# Side-chain swaps in a minibinder against a NUDIX hydrolase

The binder covers a surface of a NUDIX hydrolase made mostly of loops: a proline-rich segment near the amino terminus, a tryptophan, and a stretch leading into a strand.

Target sequence: MEKIVPPAPGDPRRPLGPRDPGDAWVEGDRGRFWGRFGSAGLLAHDAEKGILLQHRATWSDHGGTWGLPGGALHQGEDPVTGALREAFEEAAVPEQNVRVLFTSVFDVGYWSYTTVAVQVVEPFEPAISDPESIELEWIPVHEVAGTNLHPAFAASWPALSERLLDHQRPLLHGGR

Starting binder, 64 residues: SEDDEPLTPEEEEDVVDAMVMLKGQIEYAKEQGGKAADKVILLFELMVKKFGPKIIRRALKRLQ

The binder's first helix lies against target Pro9, Arg14, Leu16 and Trp59, while its second follows target Ile128 through Glu135. All structures and binding changes here are computed, not measured in the laboratory. Each step alters the template, the best binder so far, and its swaps carry forward only if predicted binding improves.

## Step 1: glutamate 13 to alanine, alanine 37 to proline, phenylalanine 51 to alanine

Glu13 touches target Pro9 and forms a salt bridge with Arg14, Phe51 meets target Leu16, and Ala37 has no steady partner. With these swaps, predicted binding falls sharply. No reliable pose emerges. Proline may disrupt the second helix, although its effect is not isolated.

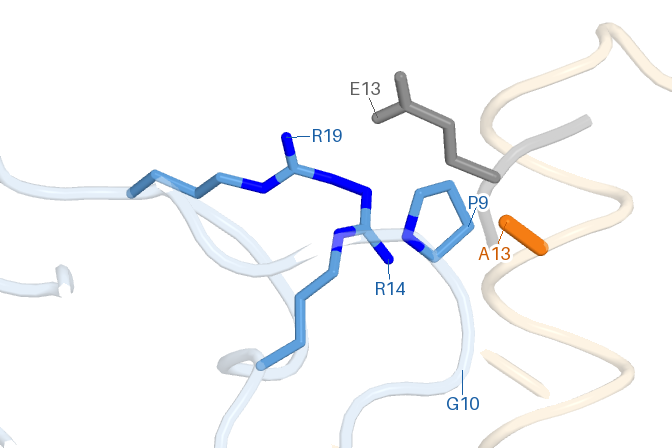
Glutamate 13 to alanine, overlaid on the template's pose near target Pro9 and Arg14, with the old side chain gray, the new orange and target residues blue. Only one of the repeated predictions is pictured each time, with dashes for its possible hydrogen bonds; some don't hold up in repeat predictions, and the text doesn't count them.

## Step 2: glutamate 13 to alanine, aspartate 17 to valine, methionine 21 to leucine

Both acids pair with target Arg14, while Met21 touches target Leu16, Trp59 and Glu132. The modelled interface becomes weaker. Its geometry is uncertain, but removing both acids plausibly leaves the arginine's charge uncompensated.

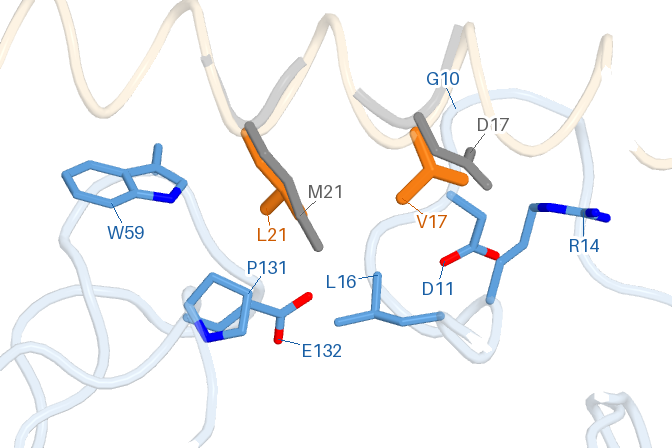
Aspartate 17 to valine and methionine 21 to leucine, near target Arg14, Leu16 and Trp59.

## Step 3: lysine 39 to histidine, leucine 46 to arginine, phenylalanine 51 to methionine

Lys39 hydrogen-bonds to the target's Ile134 backbone and pairs with its Glu135. Leu46 covers target Ile128 through Pro131, and Phe51 meets target Leu16. The swaps compromise predicted affinity. New contacts are unresolved, though histidine may lack lysine's reach and charge.

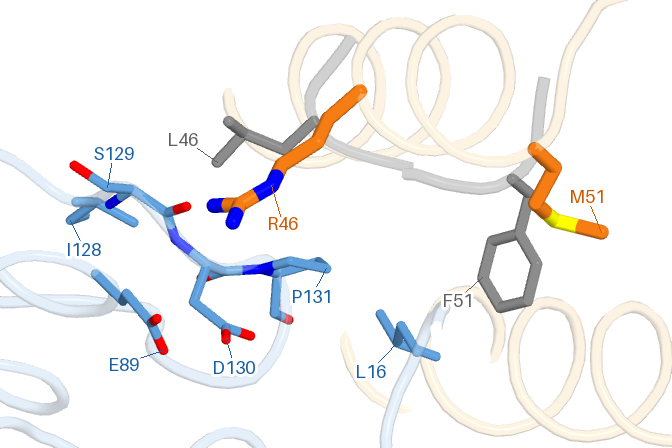
Leucine 46 to arginine and phenylalanine 51 to methionine, overlaid on the template's pose near target Leu16 and Pro131.

## Step 4: glutamate 13 to valine, aspartate 14 to arginine, aspartate 17 to glutamate

Glu13 and Asp17 pair with target Arg14, while Asp14 only grazes target Arg14 and Arg19. With these swaps, binding is expected to drop. The pose is unsettled, and the added arginine may repel those of the target.

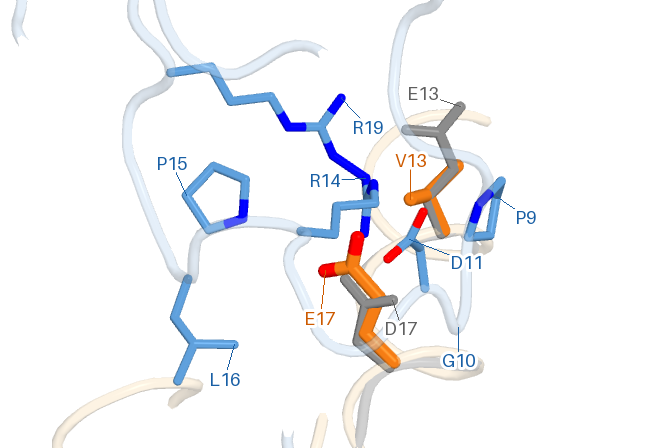
Aspartate 17 to glutamate and glutamate 13 to valine, overlaid on the template's pose near target Pro9 and Arg14.

## Step 5: methionine 21 to alanine, glutamine 25 to leucine, glutamate 45 to asparagine

Met21 and Gln25 rest on target Trp59, whereas Glu45 makes no lasting contact. The predicted interface becomes much weaker. No dependable pose remains, perhaps because alanine leaves a hollow between target Leu16 and Trp59.

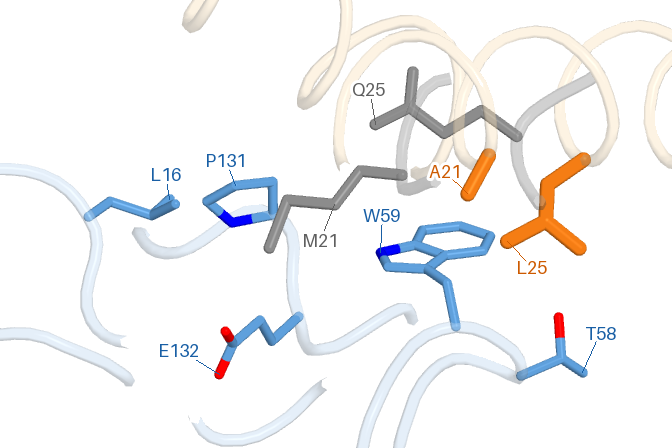
Methionine 21 to alanine and glutamine 25 to leucine, overlaid on the template's pose near target Leu16 and Trp59.

## Step 6: glutamate 13 to methionine, aspartate 14 to asparagine, glutamine 25 to arginine

The two acids lie by target Arg14, and Gln25 touches target Trp59. These swaps reduce computed affinity. Placement is uncertain, but losing two negative charges beside an arginine may contribute.

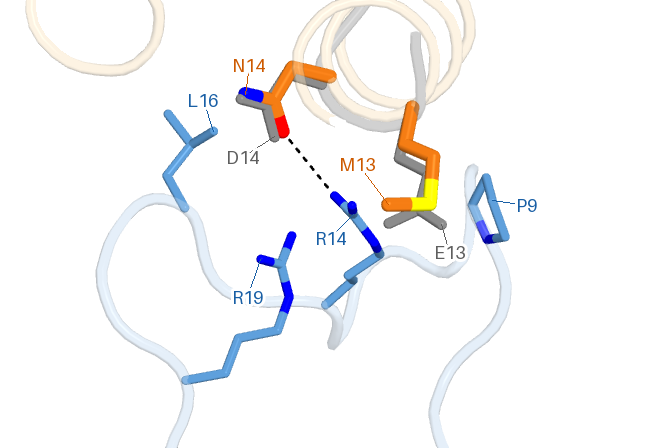
Glutamate 13 to methionine and aspartate 14 to asparagine, near target Arg14 and Arg19.

## Step 7: aspartate 17 to valine, leucine 43 to phenylalanine, phenylalanine 51 to leucine

Asp17 holds the target's Gly10 backbone and Arg14, Leu43 touches its Trp59 and Pro131, and Phe51 its Leu16. Once these are swapped, predicted binding goes down. Contacts cannot be assigned, though valine cannot replace aspartate's polar bonds and phenylalanine may crowd the tryptophan.

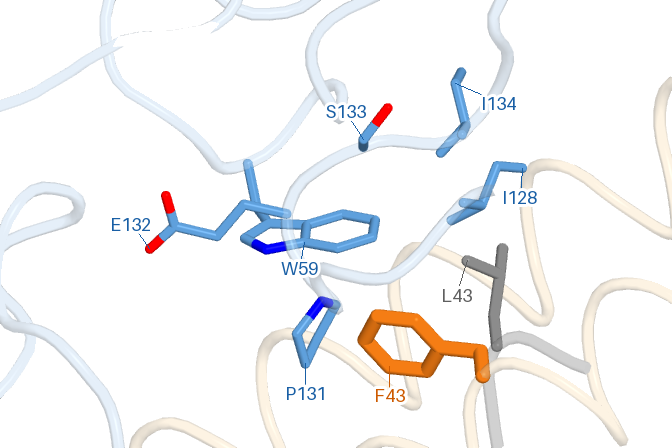
Leucine 43 to phenylalanine, near target Trp59 and Pro131.

## Step 8: glutamate 13 to arginine, aspartate 14 to serine, glutamine 25 to valine

Glu13 pairs with target Arg14, Asp14 brushes it, and Gln25 meets target Trp59. The computed interface weakens. Without a trustworthy pose, repulsion between arginines is only a plausible explanation.

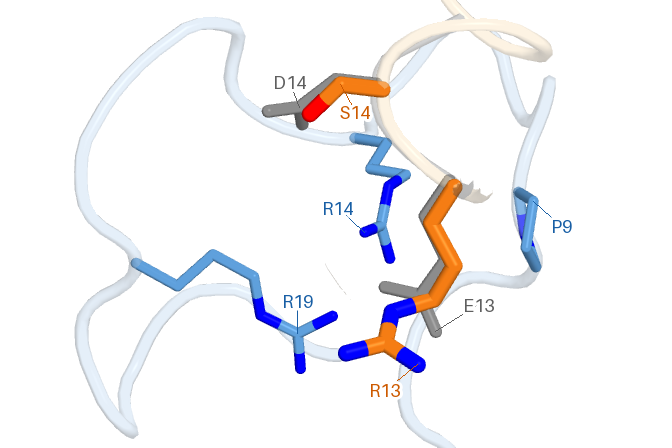
Glutamate 13 to arginine and aspartate 14 to serine, near target Arg14 and Arg19.

## Step 9: aspartate 17 to lysine, leucine 42 to methionine, leucine 46 to tyrosine

Asp17 pairs with target Arg14, and both leucines contact target Ile128. The swaps lower predicted affinity. The binder finds no clear position, possibly because lysine turns an attraction into a repulsion.

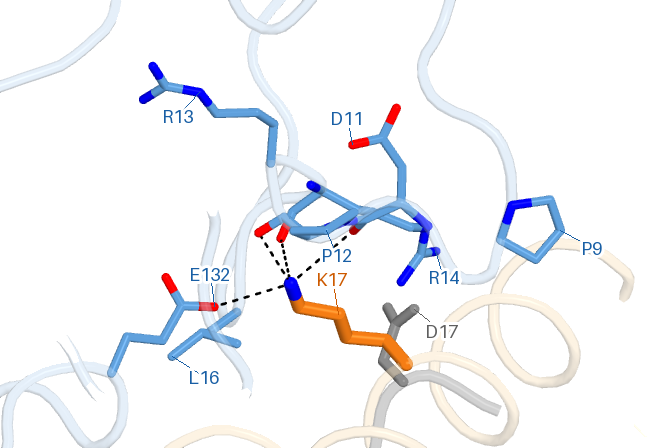
Aspartate 17 to lysine, near target Asp11 and Arg14.

## Step 10: glycine 24 to phenylalanine, leucine 46 to asparagine, phenylalanine 51 to isoleucine

Gly24 skims target Thr58 and Trp59, Leu46 covers the target's Ile128 loop, and Phe51 meets its Leu16. With these swaps, modelled binding declines. The arrangement is doubtful, but a ring may not fit where glycine sits, and asparagine offers less nonpolar surface.

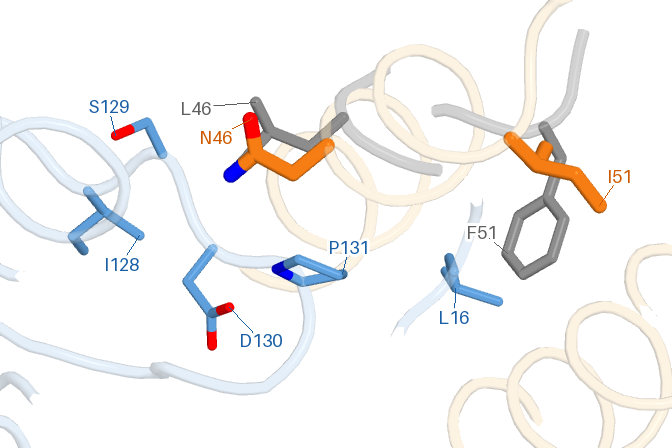
Leucine 46 to asparagine and phenylalanine 51 to isoleucine, near target Leu16, Ile128 and Pro131.

## Step 11: glutamine 25 to phenylalanine, valine 48 to isoleucine, lysine 50 to serine

Gln25 touches target Trp59, Lys50 lies against target Leu16 and Pro131, and Val48 lacks a steady partner. The interface is predicted to become far weaker. No convincing pose results, and serine may be too short to span lysine's two contacts.

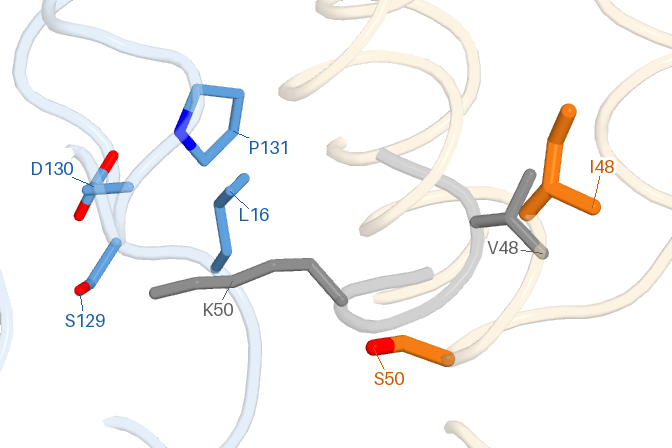
Lysine 50 to serine and valine 48 to isoleucine, overlaid on the template's pose near target Leu16 and Pro131.

## Step 12: glutamate 13 to tryptophan, lysine 39 to valine, leucine 46 to isoleucine

Glu13 and Lys39 pair with target Arg14 and Glu135 respectively, while Leu46 covers the target's Ile128 loop. The swaps severely compromise expected affinity. Contacts are unresolved, but losing salt bridges at both ends of the site may be costly.

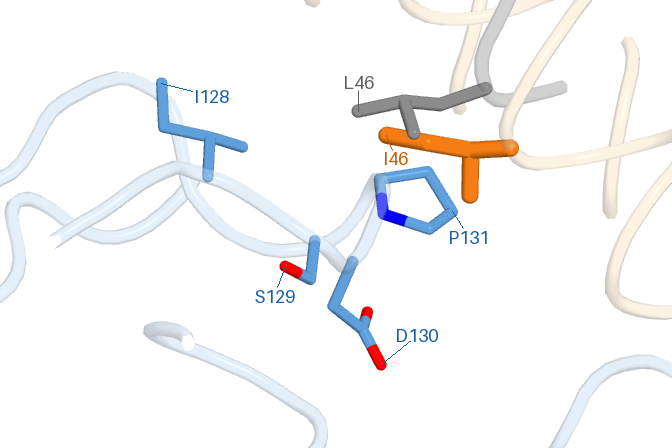
Leucine 46 to isoleucine, near target Ile128 through Pro131.

## Step 13: glutamate 13 to tryptophan, aspartate 17 to threonine, lysine 50 to arginine

Both acids engage target Arg14, and Lys50 touches target Leu16 and Pro131. With these replacements, computed binding falls. The pose is unreliable, perhaps again because target Arg14 loses both partners.

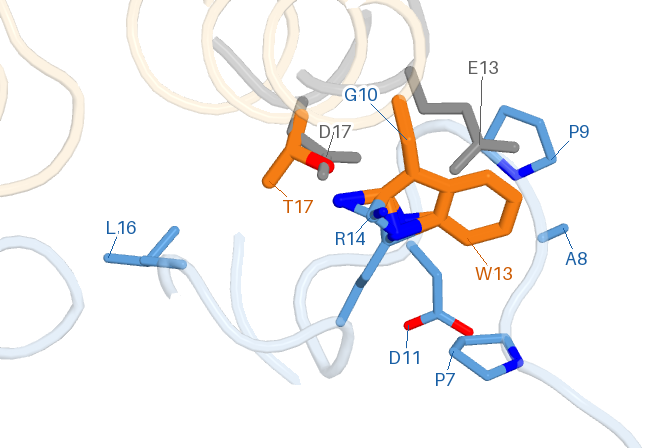
Glutamate 13 to tryptophan and aspartate 17 to threonine, near target Pro9, Gly10 and Arg14.

## Step 14: glutamate 13 to methionine, aspartate 14 to glutamine, leucine 46 to valine

The acids border target Arg14, and Leu46 spans target Ile128 through Pro131. The modelled interface grows weaker. Its structure is unclear, and either the lost charge or valine's shorter reach could be responsible.

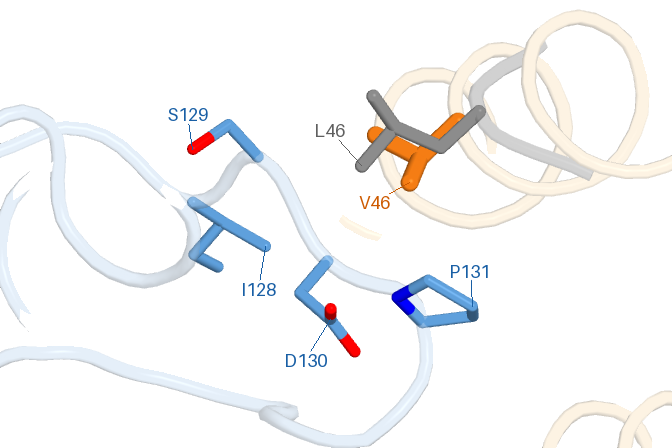
Leucine 46 to valine, near target Ile128 through Pro131.

## Step 15: glutamate 13 to alanine, methionine 19 to glutamate, phenylalanine 51 to alanine

Glu13 contacts target Pro9 and Arg14, Phe51 meets target Leu16, and Met19, in the first helix, has no steady partner. The swaps greatly boost predicted affinity, and this design becomes the template.

Ala13 still touches target Pro9, while binder Asp14 takes up a salt bridge with target Arg14. Ala51 stays against target Leu16, which binder Met47 now also reaches, perhaps because the ring is gone. Glu19 makes no lasting contact, so contacts do not explain any contribution from it. Step 1 shares both alanines, so the contrast points to harm from Pro37, help from Glu19, or both.

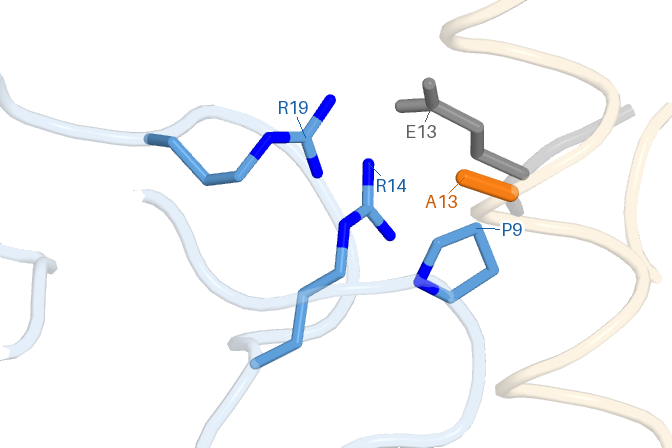
Glutamate 13 to alanine, near target Pro9, Arg14 and Arg19.

## Step 16: glutamate 2 to aspartate, glutamine 25 to leucine, alanine 36 to glutamine

Gln25 rests on target Trp59, while Glu2 and Ala36 sit in loops without steady target contacts. With these swaps, predicted binding goes up, and all three enter the template.

Leu25 keeps the contact with target Trp59, and binder Met47 gains one. Binder Glu10 loses a salt bridge to target Arg19, and binder Met21 leaves target Glu132. Leucine plausibly suits the nonpolar indole ring, although it is not tested alone and does not rescue step 5, where Met21 is also shortened.

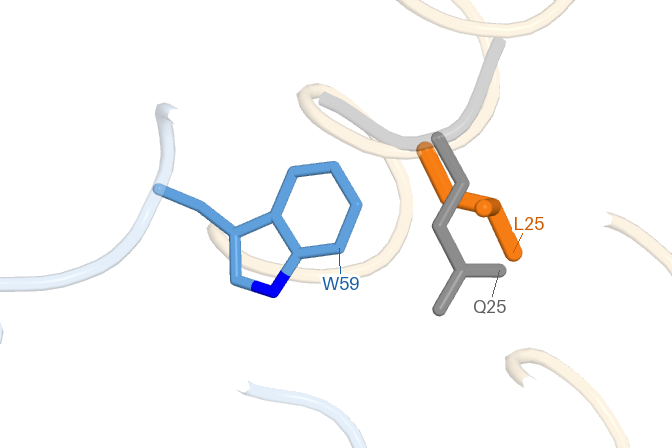
Glutamine 25 to leucine, beside target Trp59.

## Step 17: aspartate 2 to glutamate, lysine 50 to serine, alanine 51 to phenylalanine

Lys50 now touches target Leu16 and Pro131 and forms a salt bridge with target Asp130. Ala51 meets target Leu16, and Asp2 has no regular partner. The predicted interface becomes weaker, so the template stands.

Ser50 retains only target Leu16. Phe51 touches that leucine too, but binder Met47 no longer does. The lost salt bridge and crowding by the ring are both plausible causes.

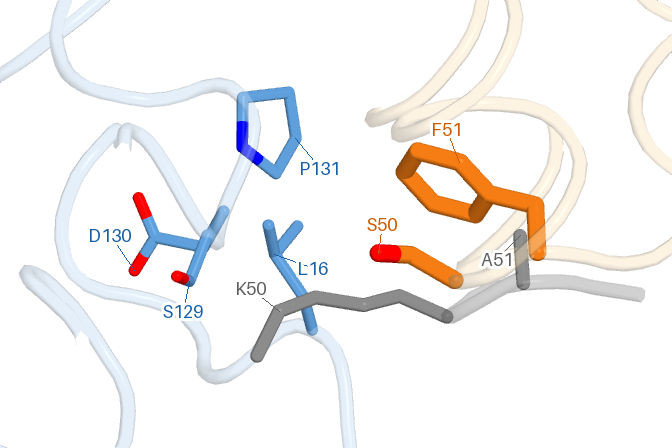
Lysine 50 to serine and alanine 51 to phenylalanine, near target Leu16, Asp130 and Pro131.

## The resulting design and the target's preferences

The best design comes from step 16 and is predicted to bind far better than the start, with a confidently modelled interface. It carries Asp2, Ala13, Glu19, Leu25, Gln36 and Ala51.

Final binder: SDDDEPLTPEEEADVVDAEVMLKGLIEYAKEQGGKQADKVILLFELMVKKAGPKIIRRALKRLQ

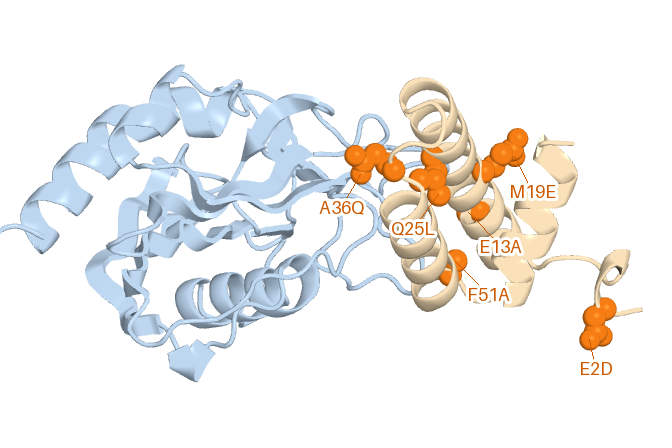
The final complex, with the target pale blue, the binder pale orange and side chains that differ from the start as orange spheres.

The predictions favor a nonpolar center. Binder Met21, Leu25, Leu43 and Met47 gather on the patch formed by target Leu16, Trp59 and Pro131, while binder Leu42 and Leu46 cover the target's Ile128 loop. Around this center they favor complementary charges: binder Asp14 and Asp17 for target Arg14, Lys39 for target Glu135, and Lys50 for target Asp130. Alanine appears sufficient at binder position 13, which joins Val16 on target Pro9, and at position 51, against target Leu16.

The predictions disfavor designs that put positive charge near target Arg14, replace binder Asp17, Lys39 or Leu46, shorten Met21 or Lys50, or place proline in the second helix. Because the swaps come in groups, each of these preferences remains an inference.